Biochemist: The target is a bacterial core-binding (CB) domain-containing protein, or possibly one domain of it. Where does the binder, an antibody Fv, sit on it?

Target sequence: MNNEQQQRSDYLYEQHVTHLTLQGKRPATIDGYSRALRRITHHLDKSPDTLTTDDLKRYFAQLIKTHSWSTVRIVRIVRNGLQFFFKHVLQRGWER

Starting Fv: VH: EVTLKESGPALVKPTQTLTLTCTFSGFSLTSVFFDAGWIRQPPGKALEWLANILFLDNTLYNPSLKNRLTISKDTSKNQVVLTMTNMDPVDTATYYCARETLFGFDVWGQGTMVTVSS VL: DIQMTQSPSSLSASVGDRVTITCLASEDISNYLAWYQQKPGKAPKLLIYAADKLESGVPSRFSGSGSGTDYTLTISSLQPEDFATYYCQQDVFRPLTFGGGTKVEIK

Structural biologist: On a mostly helical surface. The heavy chain covers Gln6 through His42, including Asp31 and a cluster of Arg35, Arg38 and Arg39. The light chain shares that charged patch and extends to Ser70 and Ile74. All structures and binding effects here are computed, not measured, and reflect how a structure prediction model judges the interface.

Numbering is sequential along each chain, and residues without a heavy-chain or light-chain label are the target's. Each trial is compared with the best design so far, the reference.

Biochemist: What does tyrosine in place of light-chain Arg94 do?

Structural biologist: The arginine, in CDR-L3, forms a salt bridge with Asp31 while lying near the like-charged Arg35. The variant is predicted to bind far worse. It has no reliable pose, but the bridge probably outweighs any repulsion.

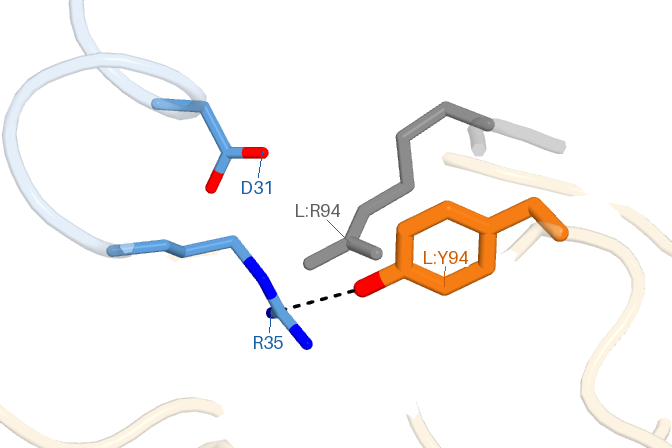
Tyrosine (orange) in place of light-chain Arg94 (gray), with target Asp31 and Arg35 (blue). Dashes in these pictures mark polar contacts in a single prediction; the text goes by what most predictions agree on, which may be fewer bonds.

Biochemist: And tryptophan in place of heavy-chain Val32?

Structural biologist: This CDR-H1 valine rests against Asp10 and Glu14, and its backbone hydrogen-bonds to Arg38. Predicted binding is about the same, so valine stays. Tryptophan meets Asp10, Tyr13 and Arg38, but CDR-H2 loses contact with Tyr13 and Glu14, which may cancel any gain.

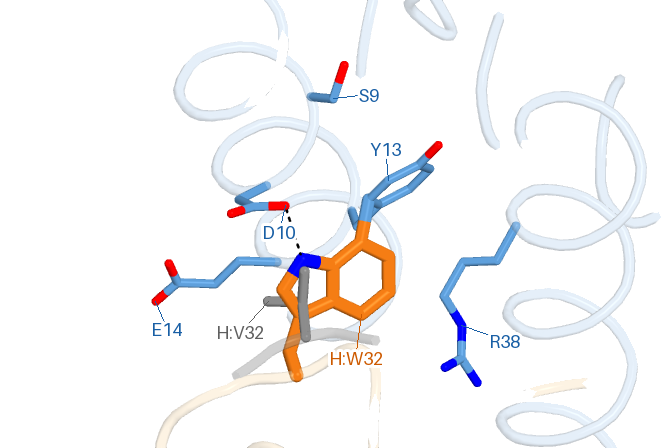
Tryptophan in place of heavy-chain Val32, with Asp10, Tyr13, Glu14 and Arg38.

Biochemist: What about glutamate in place of light-chain Tyr32?

Structural biologist: That CDR-L1 tyrosine lies against Arg39 and hydrogen-bonds to Tyr59. Glutamate makes a far poorer predicted binder, with no dependable placement. An opposite charge near Arg39 apparently cannot substitute for the ring and its hydroxyl.

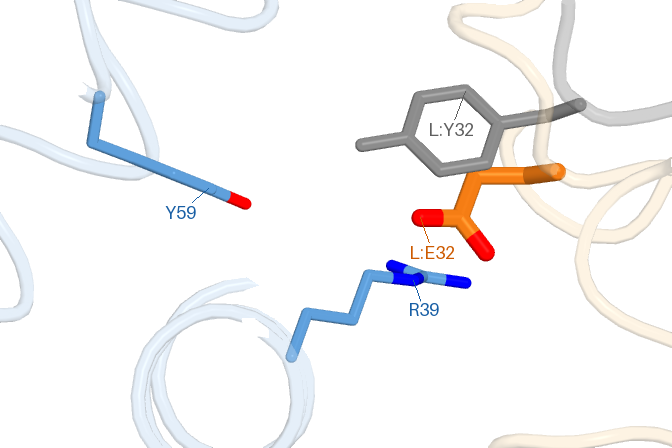
Glutamate in place of light-chain Tyr32, with Arg39 and Tyr59.

Biochemist: Phenylalanine in place of light-chain Ser30?

Structural biologist: The serine, also in CDR-L1, only grazes Thr71 and Ile74. This design is predicted to bind better and becomes the reference. The ring spreads over Leu63, Ser70, Thr71 and Ile74, probably burying nonpolar surface that serine leaves exposed.

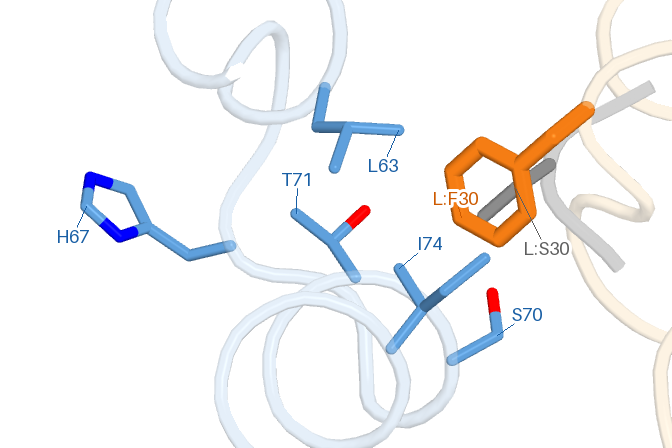
Phenylalanine in place of light-chain Ser30, with Leu63, Ser70, Thr71 and Ile74.

Biochemist: How does aspartate in place of heavy-chain Leu102 fare?

Structural biologist: This CDR-H3 leucine nestles against Arg38, Arg39 and His42, with backbone hydrogen bonds to Arg35 and Arg39. The result is a far poorer predicted binder whose pose is uncertain. Arginines have long nonpolar stems, which likely suit leucine better than a short carboxylate that is costly to bury.

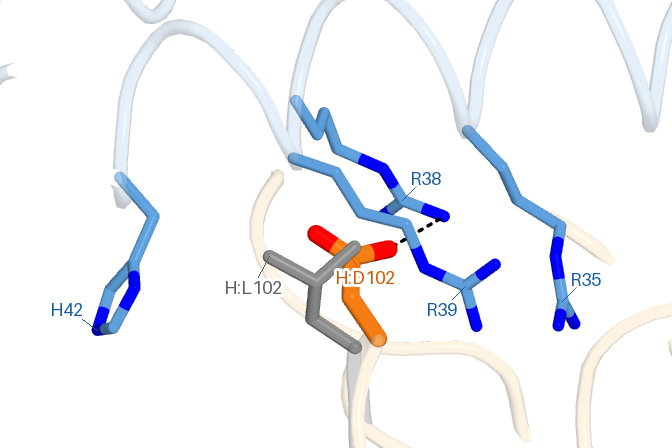
Aspartate in place of heavy-chain Leu102, with Arg35, Arg38, Arg39 and His42.

Biochemist: And valine in place of light-chain Phe30?

Structural biologist: The ring covers Leu63, Ser70, Thr71 and Ile74. Valine is predicted to bind about as well, and the reference keeps phenylalanine. Valine still reaches all but Ser70, suggesting that nonpolar character matters more here than aromaticity.

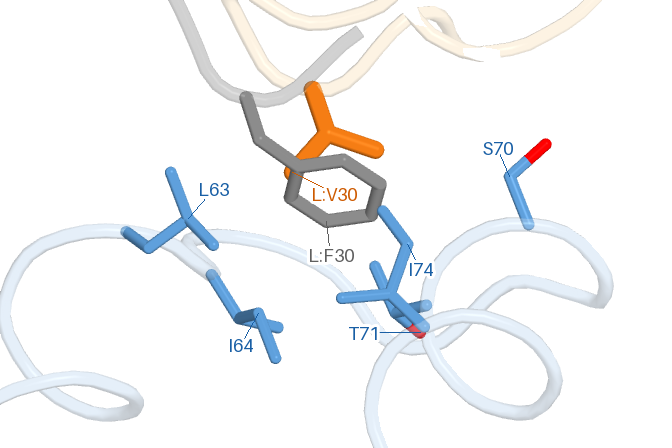
Valine in place of light-chain Phe30, with Leu63, Ser70, Thr71 and Ile74.

Biochemist: What about tyrosine in place of heavy-chain Phe33?

Structural biologist: That CDR-H1 ring touches Asp10, Tyr13 and Arg38. Tyrosine gives a far better predicted binder and is carried forward. It stays against Asp10 and Tyr13 and adds hydrogen bonds to Gln6 and Asp10. These likely explain the gain, even though CDR-H3 loses polar contacts with Arg35 and Arg39.

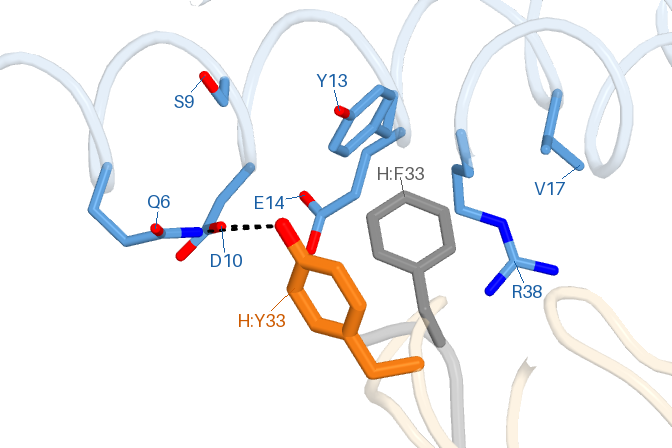
Tyrosine in place of heavy-chain Phe33, with Gln6, Asp10, Tyr13 and Arg38.

Biochemist: Glutamate in place of heavy-chain Asp35?

Structural biologist: In the reference, this CDR-H1 aspartate has no lasting target contact. The variant is predicted to bind better and becomes the new reference. Glutamate forms a salt bridge with Arg35, presumably thanks to its extra methylene, although it also approaches the like-charged Asp31. Heavy-chain Tyr33 loses its bond to Gln6.

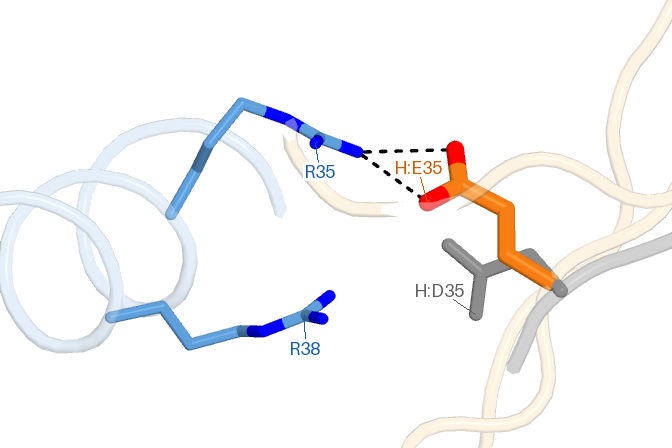
Glutamate in place of heavy-chain Asp35, with target Arg35 and Arg38.

Biochemist: What does aspartate in place of heavy-chain Asn58 do?

Structural biologist: The asparagine, in CDR-H2, sits against Pro27 and Ile30 and hydrogen-bonds to the Pro27 backbone. Aspartate is predicted to bind worse. The packing survives but the bond goes, probably because a carboxylate cannot donate a hydrogen to the carbonyl.

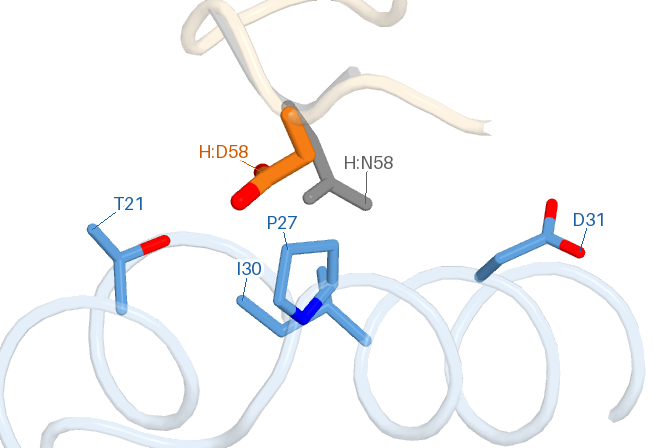
Aspartate in place of heavy-chain Asn58, with Pro27, Ile30 and Asp31.

Biochemist: And aspartate in place of light-chain Val92?

Structural biologist: This CDR-L3 valine just brushes Arg39 and Ile74. The replacement yields a far poorer predicted binder. Aspartate forms salt bridges with Arg39 and Arg73, but light-chain Glu27 and light-chain Phe93 lose contact with Ser70. Those losses and the cost of stripping water from the charge may outweigh the bridges.

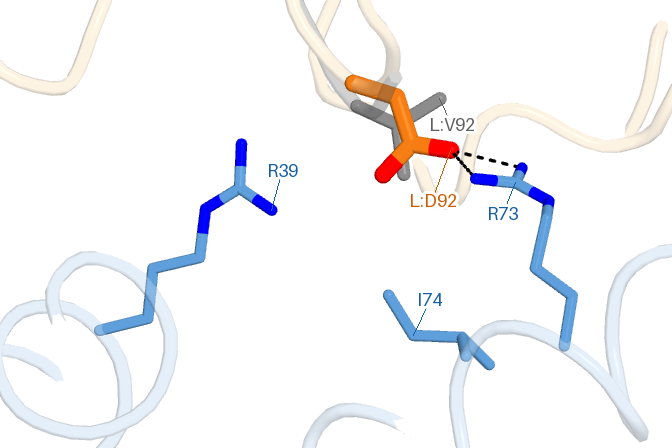
Aspartate in place of light-chain Val92, with Arg39, Arg73 and Ile74.

Biochemist: Isoleucine in place of light-chain Val92?

Structural biologist: Compared with valine and its glancing contact with Arg39 and Ile74, predicted binding is essentially unchanged, so valine remains. Isoleucine settles against Ile74, and either nonpolar side chain seems adequate.

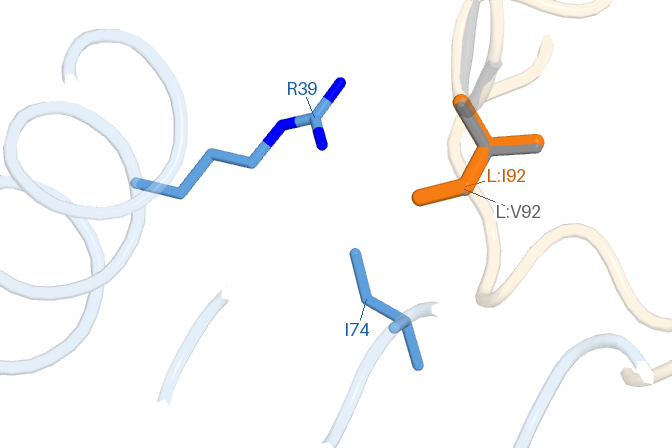
Isoleucine in place of light-chain Val92, with Arg39 and Ile74.

Biochemist: How about arginine in place of heavy-chain Asn58?

Structural biologist: Asparagine holds the Pro27 backbone and touches Pro27 and Ile30. With arginine, the design is predicted to bind worse. The hydrogen bond and Ile30 contact persist, but packing against Pro27 goes and the pose shifts, costing CDR-H1 contacts. The side chain may be too long.

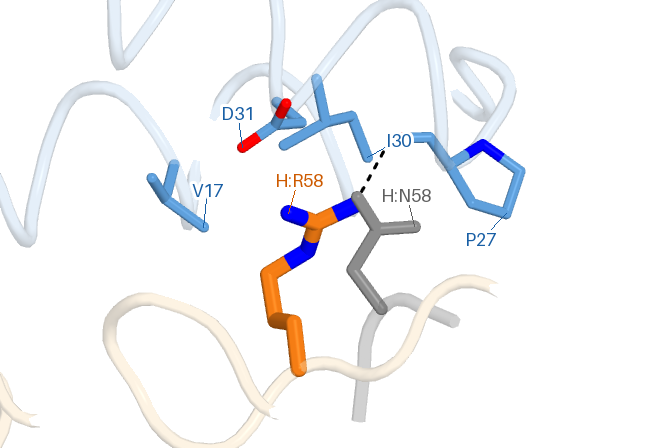
Arginine in place of heavy-chain Asn58, with Pro27, Ile30 and Asp31.

Biochemist: Threonine in place of heavy-chain Phe103?

Structural biologist: This CDR-H3 ring leans on His42. Threonine makes a comparable predicted binder, and the reference stands. It has no stable target contact, while salt bridges to Arg38 and Arg39 appear elsewhere. Perhaps they compensate, or the ring contributes little.

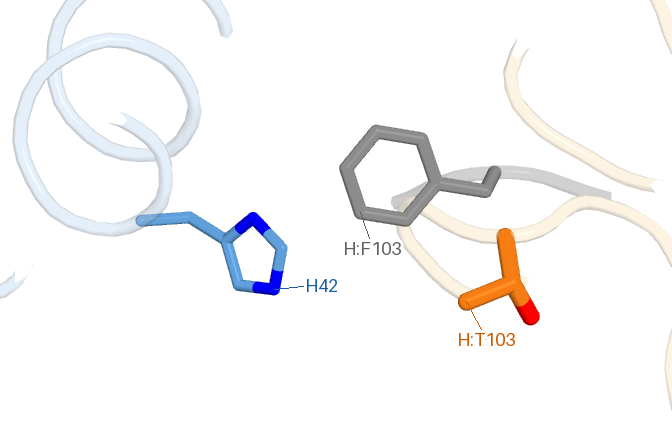
Threonine in place of heavy-chain Phe103, with His42.

Biochemist: What about methionine in place of heavy-chain Leu54?

Structural biologist: The leucine, in CDR-H2, hardly reaches Asp31 and Arg35. Predicted binding holds level, so leucine is kept. Methionine touches Val17, apparently adding too little to matter.

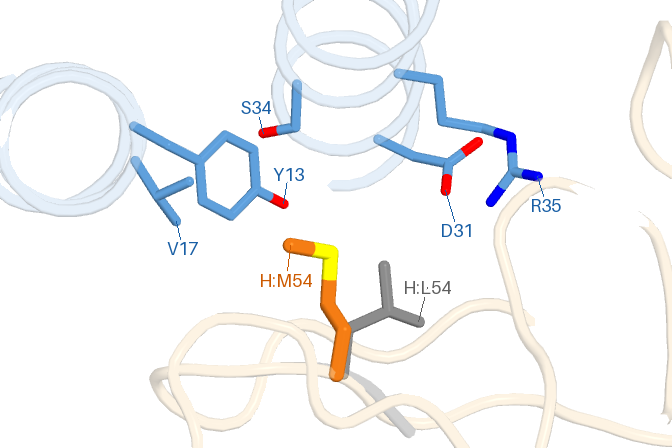
Methionine in place of heavy-chain Leu54, with Val17, Asp31 and Arg35.

Biochemist: And tyrosine in place of heavy-chain Asn58?

Structural biologist: Again the starting point is an amide bonded to the Pro27 backbone, beside Ile30. This variant is predicted to bind far worse. Tyrosine contacts Val17, Thr21 and Ile30 and hydrogen-bonds to Thr21, but leaves Pro27. The new contacts seem unable to replace asparagine's compact fit.

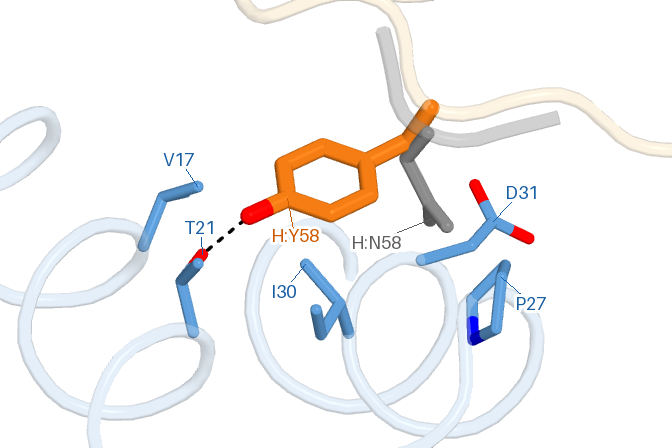
Tyrosine in place of heavy-chain Asn58, with Val17, Thr21, Pro27 and Ile30.

Biochemist: Phenylalanine in place of heavy-chain Tyr33?

Structural biologist: The tyrosine hydrogen-bonds to Asp10 and lies against Asp10, Tyr13 and Arg38. Phenylalanine gives a poorer predicted binder. It still touches Asp10 and Tyr13 but loses the bond and the Arg38 contact, supporting the idea that the hydroxyl matters.

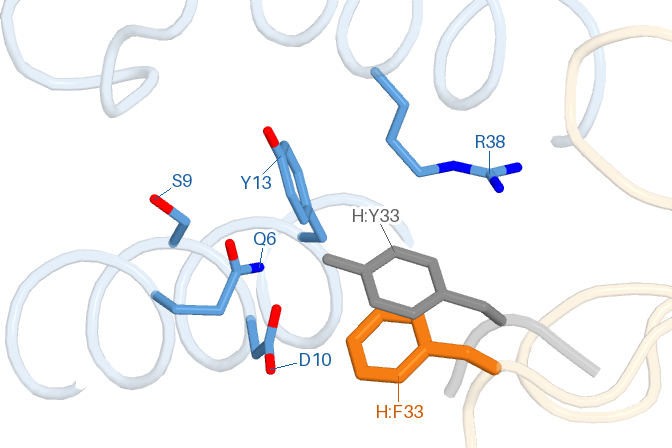
Phenylalanine in place of heavy-chain Tyr33, with Asp10, Tyr13 and Arg38.

Biochemist: What does isoleucine in place of heavy-chain Thr59 do?

Structural biologist: This CDR-H2 threonine only skims Pro27. The variant is predicted to bind worse. Isoleucine skims Pro27 too, and the mixed contact changes elsewhere offer no clear explanation.

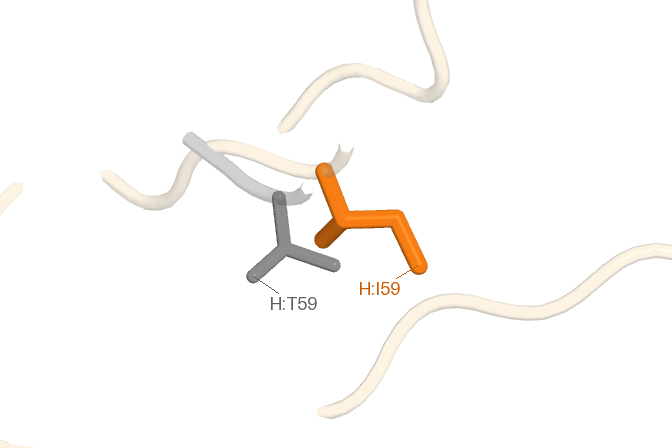
Isoleucine in place of heavy-chain Thr59, with no target residue near enough to show.

Biochemist: Which design is best overall?

Structural biologist: The one combining light-chain Phe30, heavy-chain Tyr33 and heavy-chain Glu35. It is predicted to bind far better than the start, with a confidently modelled interface.

Its sequence: VH: EVTLKESGPALVKPTQTLTLTCTFSGFSLTSVYFEAGWIRQPPGKALEWLANILFLDNTLYNPSLKNRLTISKDTSKNQVVLTMTNMDPVDTATYYCARETLFGFDVWGQGTMVTVSS VL: DIQMTQSPSSLSASVGDRVTITCLASEDIFNYLAWYQQKPGKAPKLLIYAADKLESGVPSRFSGSGSGTDYTLTISSLQPEDFATYYCQQDVFRPLTFGGGTKVEIK

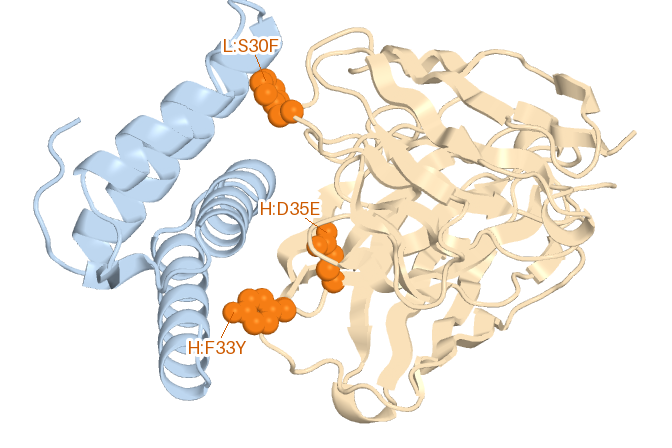
The final complex, with the target pale blue, the binder pale orange and side chains that differ from the start as orange spheres.

Biochemist: So what does this target want from a binder?

Structural biologist: On the heavy chain, the predictions favor tyrosine at 33 to hydrogen-bond with Asp10, glutamate at 35 to reach Arg35, a compact donor like asparagine at 58 for the Pro27 backbone, and leucine at 102 against the arginines. On the light chain, they favor a nonpolar residue at 30 near Ile74, tyrosine at 32 against Arg39, valine or isoleucine at 92, and arginine at 94 for Asp31. Heavy-chain positions 32, 54 and 103 look more tolerant.

They disfavor acidic or bulky residues at heavy-chain 58, isoleucine at heavy-chain 59, and trading nonpolar or aromatic side chains for acids around the arginine cluster. The acidic replacement they do reward lengthens an existing acid until it reaches a partner.